Biochemist: The target is an XRE family transcriptional regulator from Paenibacillaceae: MLITLQKTLDVEGITKGALAREAKVRPNFVYELCEGKTKRIDLDTLNKLIDTLNEMSGKEYDLSAVLEYKPE

The starting antibody Fv, numbered sequentially along each chain, is: VH: QVQLKESGPGILQPSQTLSLTCSFSGFTFKRKSSRISWIRQPSGKGLEWLAHIKGDDVERYNPSLKSRLKISKDTSNNQVFLKITSVDTADTATYYCVQGQLDYWGQGTSVTVSS VL: DIVLTQSPGSLAVSLGQRATISCRASESVIRYDLDVLHWYQQKPGQPPKLLIYRASFRQSGIPDRFSGSGSRTDFTLTINPVEADDVATYYCQQDAKIPYTFGAGTKLEIK

In silico complex, binder last:
Amino acid sequence: MLITLQKTLDVEGITKGALAREAKVRPNFVYELCEGKTKRIDLDTLNKLIDTLNEMSGKEYDLSAVLEYKPE
Amino acid sequence: QVQLKESGPGILQPSQTLSLTCSFSGFTFKRKSSRISWIRQPSGKGLEWLAHIKGDDVERYNPSLKSRLKISKDTSNNQVFLKITSVDTADTATYYCVQGQLDYWGQGTSVTVSS
Amino acid sequence: DIVLTQSPGSLAVSLGQRATISCRASESVIRYDLDVLHWYQQKPGQPPKLLIYRASFRQSGIPDRFSGSGSRTDFTLTINPVEADDVATYYCQQDAKIPYTFGAGTKLEIK
Repeated sequence: MLITLQKTLDVEGITKGALAREAKVRPNFVYELCEGKTKRIDLDTLNKLIDTLNEMSGKEYDLSAVLEYKPE
Repeated sequence: QVQLKESGPGILQPSQTLSLTCSFSGFTFKRKSSRISWIRQPSGKGLEWLAHIKGDDVERYNPSLKSRLKISKDTSNNQVFLKITSVDTADTATYYCVQGQLDYWGQGTSVTVSS
Repeated sequence: DIVLTQSPGSLAVSLGQRATISCRASESVIRYDLDVLHWYQQKPGQPPKLLIYRASFRQSGIPDRFSGSGSRTDFTLTINPVEADDVATYYCQQDAKIPYTFGAGTKLEIK
């Protein structure tokens, strides 16, 4: 599993702090997720992140804005 | 591909209701973030935002025109509608429907309110 | 309402030279801690076309010679080098507060 959130943030010029504030998610969680340190994410948090990215950017990202399946 | 196409009456009389239809394809208008806006431009003049509707049915209107505007949608047919009541010659313009944060524009439909 | 004041109203630039267009907002155009100021190009008989979003990000398919800069209330669109295809009217637009508003436009010509 590859975390793609930092790449999406870079493309959109959105900071991790701004995303965390608007999504109402702990800033440390967003930082750790972007660093690849997170092993679990609940579905509600995942939905909040995607919905917030789309609201802030005005685009229609799906799950691949946050993570992608990568075969071993 | 995102595509939008406006249709309207072309010409109408003062005091009538202007009804516009935006037919769209290439995106799903169901997400909270999905947005379609109506924008108009009188010939040789600037652009004026009128209203938008989002996938969660939230409607927003230009306050200066709010009493005369109604935006609505029919997601089963991929259409968004705008009504403007009590038109006069000042409503003569090209009308555009636009997807997103004004990223993808239709070609526009010309509307003339004749005296 | 947020008023966007563009300057100049029109300009003529030689091919290969730099064109600079200014947009000044009557108050900060910030939403979600982002500068939500966008630039559009419009040619006669066509809808506006998005060039630059959120002050400085180039829309997909837009050549490198278009760039945006600025923040809060003062924004600039730069076209360098100017080519014949760039003859158009340019608009800035804010997405920070309803009603969303546009500048009056800047007409670019080749001299």

Where is the site?

Structural biologist: It is an acid-rich surface, including helical residues E12, R21, E22, D51 and N54 to S57, and loop residues G13, I14 and G58 to D62. All structures and binding effects here are computed, not measured.

Biochemist: Does VL D33T/L34H give better affinity than the starting design?

Structural biologist: No, far poorer predicted affinity. In CDR-L1, D33 forms a salt bridge with target R21, and L34 rests against target I14 and M56. The variant has no reliable pose, but losing a charge pair and making a hydrophobic contact polar could both hurt.

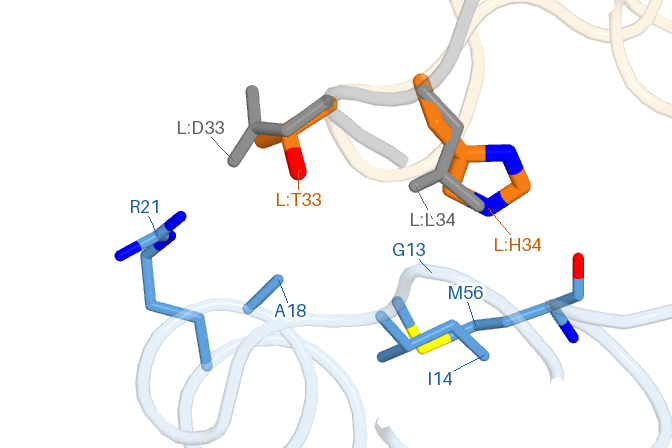
VL D33T/L34H near target I14, R21 and M56, with old side chains gray, new ones orange and target residues blue. Dashes in these pictures mark polar contacts in a single prediction; some don't hold up in repeat predictions, and the text doesn't count them.

Biochemist: Is binding gained or reduced with VH S33N/Q101E?

Structural biologist: Reduced, the model predicts. S33 in CDR-H1 touches target N54, and Q101 in CDR-H3 touches target G58. The new contacts are uncertain, though an added negative charge may suit this acidic surface poorly.

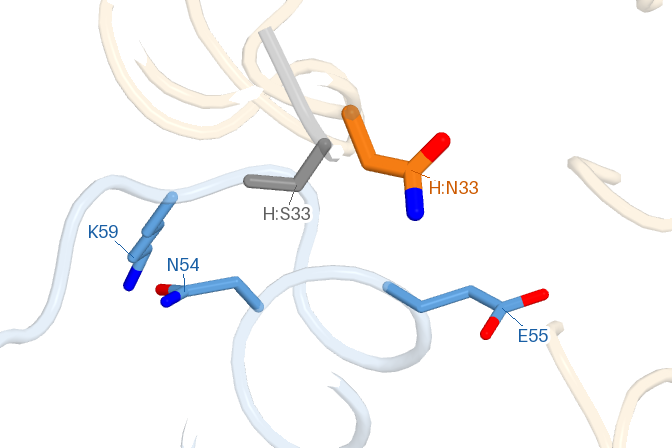
VH S33N beside target N54, E55 and K59.

Biochemist: Is VL L34F/F57Y likely to make the binder stickier?

Structural biologist: No, it is predicted to be less sticky, with no dependable pose. Both side chains grow: L34 against target I14 and M56, and F57, in CDR-L2, against target E12 and G13. Either might be crowded.

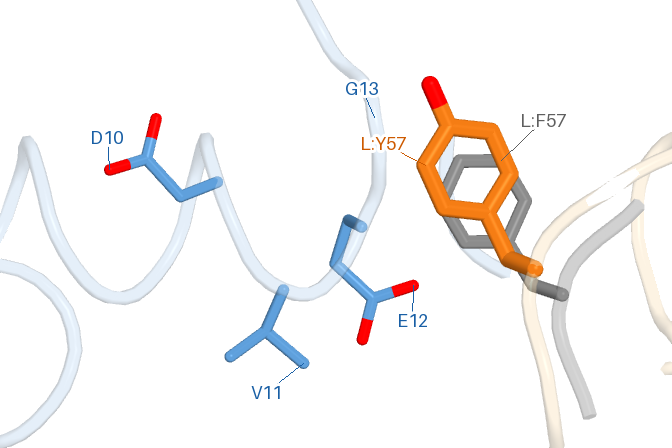
VL F57Y beside target V11, E12 and G13.

Biochemist: Does VH R31D bind more tightly?

Structural biologist: No, modelled binding is weaker. This CDR-H1 arginine lies against target E60 and hydrogen-bonds to the backbone of target Y61. Aspartate's placement is unclear, but target E60 and D62 plausibly repel it.

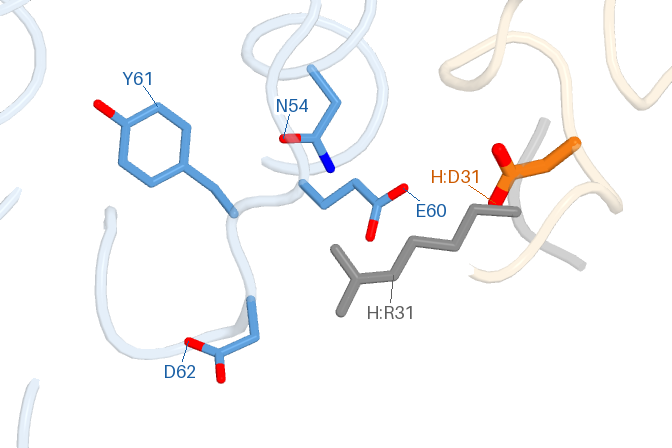
VH R31D beside target E60, Y61 and D62.

Biochemist: Does VH S33H with VL Y32K make it stick better?

Structural biologist: No, predicted binding is much worse. Y32 in CDR-L1 lies across target E22, E55 and M56 and hydrogen-bonds to E55. Lysine removes that ring, while histidine adds bulk by target N54. With two mutations and no trustworthy pose, I can't divide the blame.

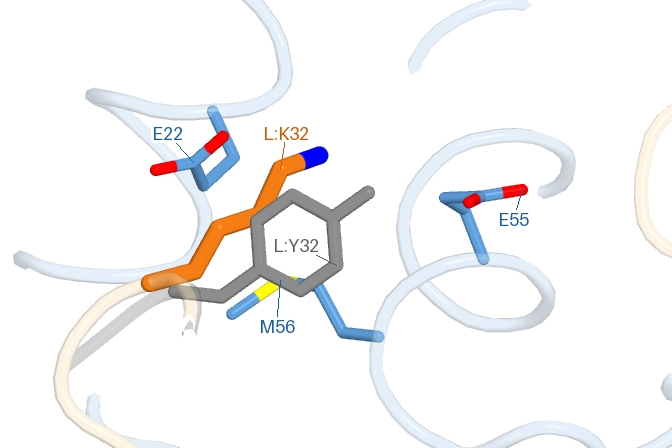
VL Y32K, overlaid on the earlier design's pose, beside target E22, E55 and M56.

Biochemist: How's binding affected by VL Y32R/Y53D?

Structural biologist: Very negatively, in the prediction. Besides losing the Y32 ring, it replaces framework Y53, which leans on and hydrogen-bonds to target K59. The new charges look complementary on paper, yet no convincing pose emerges.

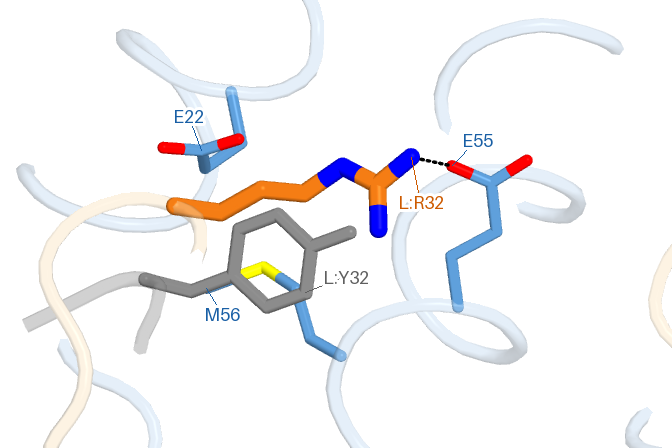
VL Y32R beside target E22, E55 and M56.

Biochemist: Does VH T28R with VL R31Y improve affinity?

Structural biologist: No, computed affinity is far poorer, and the pose is unresolved. T28 in CDR-H1 only grazes target E60, whereas VL R31 in CDR-L1 forms a salt bridge with target E55. Losing that bridge is my suspicion, but neither mutation is isolated.

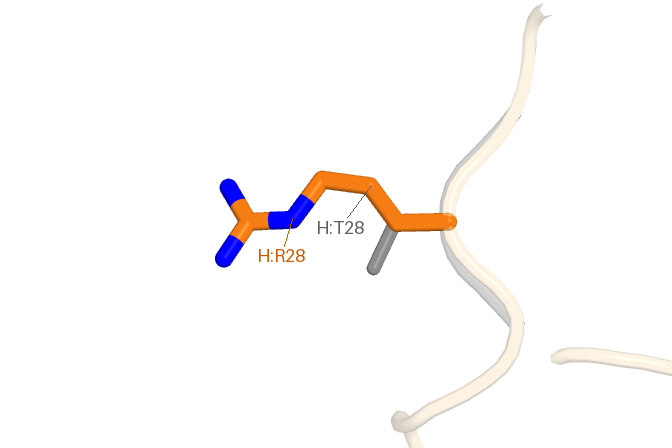
VH T28R, overlaid on the earlier design's pose, with no target residue close enough to draw.

Biochemist: Is binding gained or reduced with VH Q101Y?

Structural biologist: Neither; it's predicted to be about unchanged. Tyrosine keeps glutamine's contact with target G58, reaches S57 and hydrogen-bonds to the target's E55 backbone. Those additions bring no clear benefit, so the starting design remains the current lead.

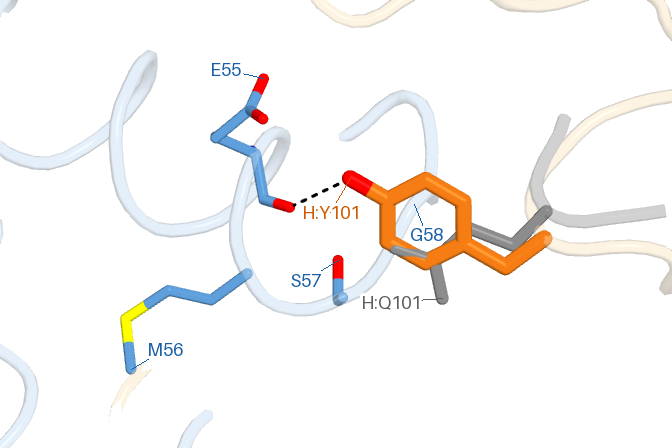
VH Q101Y beside target E55, S57 and G58.

Biochemist: Is VL Y32R/Y53F likely to be stickier?

Structural biologist: No, it is expected to be less sticky, and its pose is uncertain. Phenylalanine cannot hydrogen-bond to target K59, but the drop is smaller than with Y32R/Y53D. That suggests a ring suits VL 53 better than an acid does.

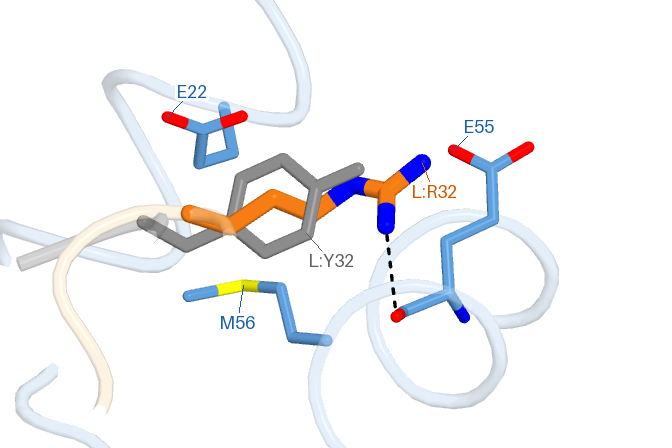
VL Y32R beside target E22, E55 and M56.

Biochemist: Does VL Y32Q bind more tightly?

Structural biologist: No, predicted binding is weaker, with no settled pose. Glutamine could still hydrogen-bond, so I infer that it misses tyrosine's broad nonpolar contact with target E22, E55 and M56.

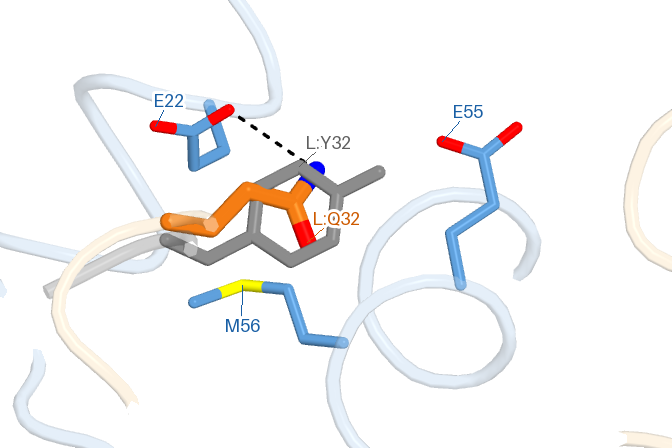
VL Y32Q beside target E22, E55 and M56.

Biochemist: Does VH R31Y make it stick better?

Structural biologist: Yes, predicted binding improves greatly, making this the current lead. Tyrosine still lies against target E60 but gives up the hydrogen bond to target Y61. Its neighbors gain salt bridges, VH K30 with target D62 and VH K32 with target D51. The ring may settle the loop so that those lysines reach their partners.

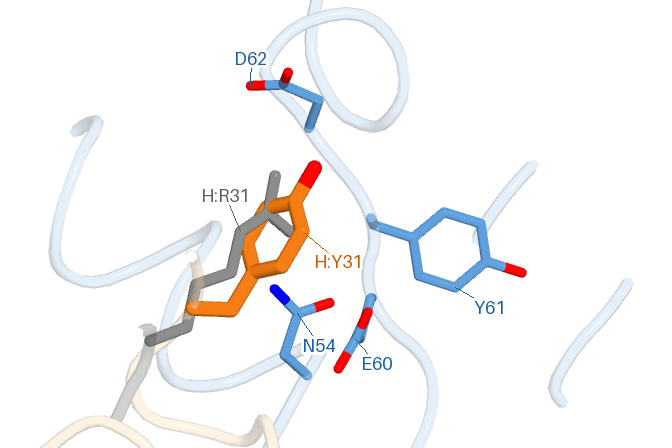
VH R31Y beside target N54, E60, Y61 and D62.

Biochemist: How's binding affected by VL Y32M?

Structural biologist: It isn't, really, according to the model, so the current lead stays. Methionine covers target E22, E55 and M56 without tyrosine's hydrogen bond. VL R31 trades its salt bridge with target E55 for a backbone hydrogen bond, and VH K30 loses target D62. Nonpolar bulk seems to matter more at VL 32 than the hydroxyl.

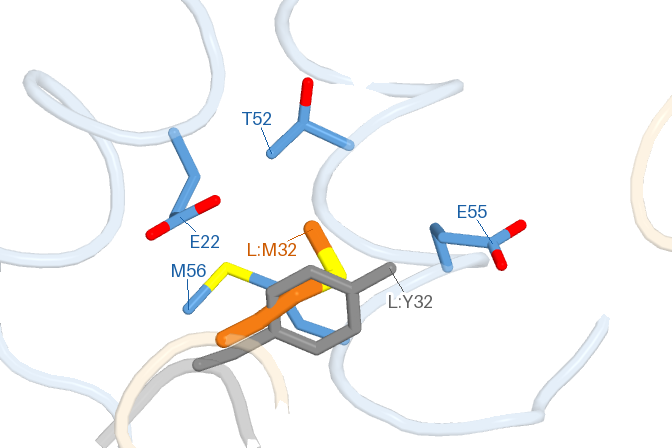
VL Y32M beside target E22, E55 and M56.

Biochemist: Does VL Y32N give better affinity than the current lead?

Structural biologist: No, far poorer predicted affinity. There is no reliable pose to inspect, but short, polar asparagine probably cannot cover target E22, E55 and M56 as tyrosine and methionine do.

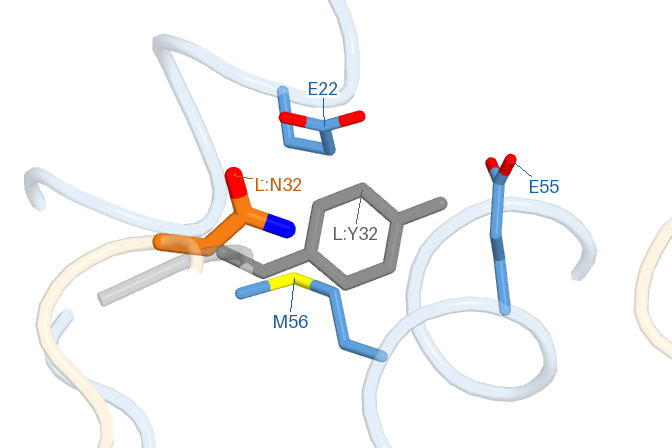
VL Y32N beside target E22, E55 and M56.

Biochemist: Is binding gained or reduced with VH Q99S and VL D95T together?

Structural biologist: Gained, in the prediction, and both carry forward into the current lead. Q99 in CDR-H3 only brushes target E60. Serine makes no lasting target contact, nor does either residue at VL 95 in CDR-L3. The contacts don't explain this gain.

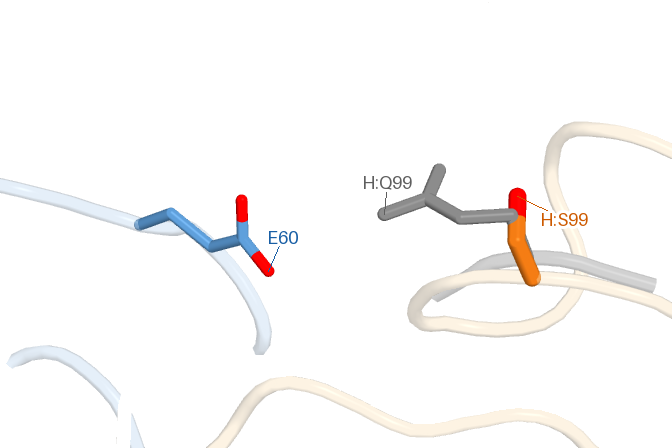
VH Q99S near target E60.

Biochemist: Is VH Q101Y/L102N likely to be stickier?

Structural biologist: No, predicted binding is about the same, so neither is kept. Q101 now only skims target S57 and G58, whereas tyrosine rests on G58 and hydrogen-bonds to both the backbone and side chain of target E55. Its CDR-H3 neighbor at 102 has no steady target contact before or after.

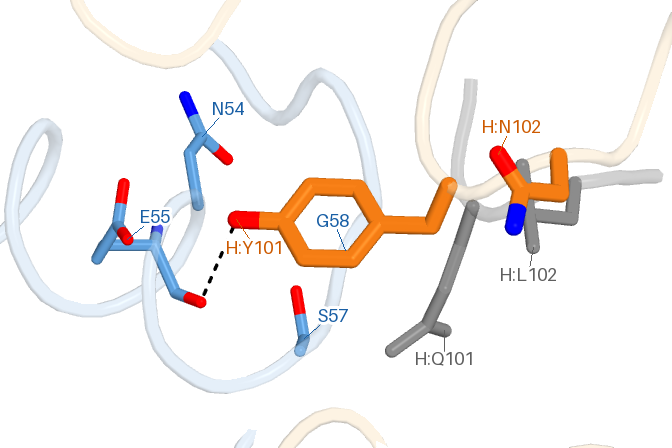
VH Q101Y/L102N near target N54, E55, S57 and G58.

Biochemist: Does VH Q101Y with VL V36M bind more tightly than the current lead?

Structural biologist: Yes, it is predicted to bind more tightly, and both are kept. Tyrosine again engages target E55 and G58. In CDR-L1, methionine just reaches target M56, where valine made no steady contact. VL D33 gains contact with target A18, while VH S34 loses its hydrogen bond to target E60. Since Q101Y brought no gain in the other variants, V36M may contribute, but it never appears alone.

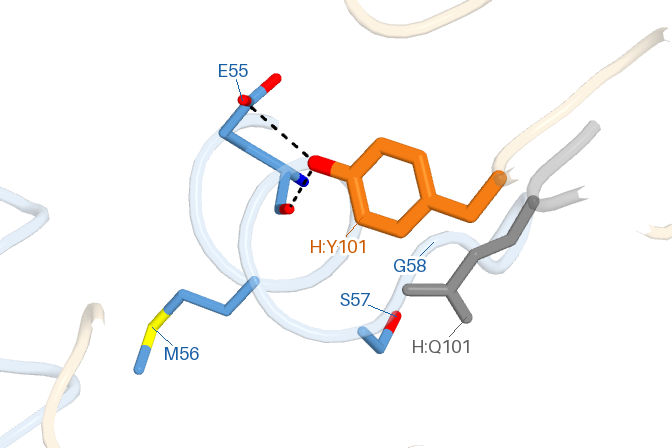
VH Q101Y beside target E55, M56, S57 and G58.

Biochemist: Which design is best overall?

Structural biologist: That one, carrying VH R31Y/Q99S/Q101Y and VL V36M/D95T. It has a confidently modelled interface and far better predicted binding than the start: VH: QVQLKESGPGILQPSQTLSLTCSFSGFTFKYKSSRISWIRQPSGKGLEWLAHIKGDDVERYNPSLKSRLKISKDTSNNQVFLKITSVDTADTATYYCVSGYLDYWGQGTSVTVSS VL: DIVLTQSPGSLAVSLGQRATISCRASESVIRYDLDMLHWYQQKPGQPPKLLIYRASFRQSGIPDRFSGSGSRTDFTLTINPVEADDVATYYCQQTAKIPYTFGAGTKLEIK

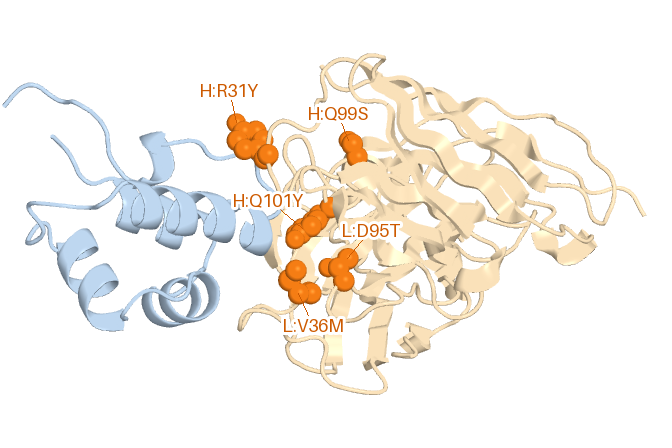
The final complex, target pale blue and binder pale orange, with side chains that differ from the start as orange spheres.

Biochemist: So what does this target want from a binder?

Structural biologist: The predictions favor basic residues facing its acids, with bulky side chains covering the surface between them. Target E55 is the hub, forming salt bridges with VH R35 and K54 and hydrogen bonds with VH Y101 and VL Y32. Further charge pairs join VH K32 to target D51, VL R54 to target E12, and VL D33 to target R21.

The clearest preferences are tyrosine at VH 31, against target E60, and tyrosine or methionine at VL 32, over target E22, E55 and M56. The predictions also favor keeping VL L34 on target I14 and M56, VL Y53 by target K59, VL F57 on target E12, a small VH S33, and VL R31 and D33, though that evidence comes from paired mutations.

They disfavor aspartate at VH 31 and polar amides at VL 32, and every variant with a positive charge at VL 32 fares worse too. Neither complementary charge nor an extra hydrogen bond guarantees a predicted gain.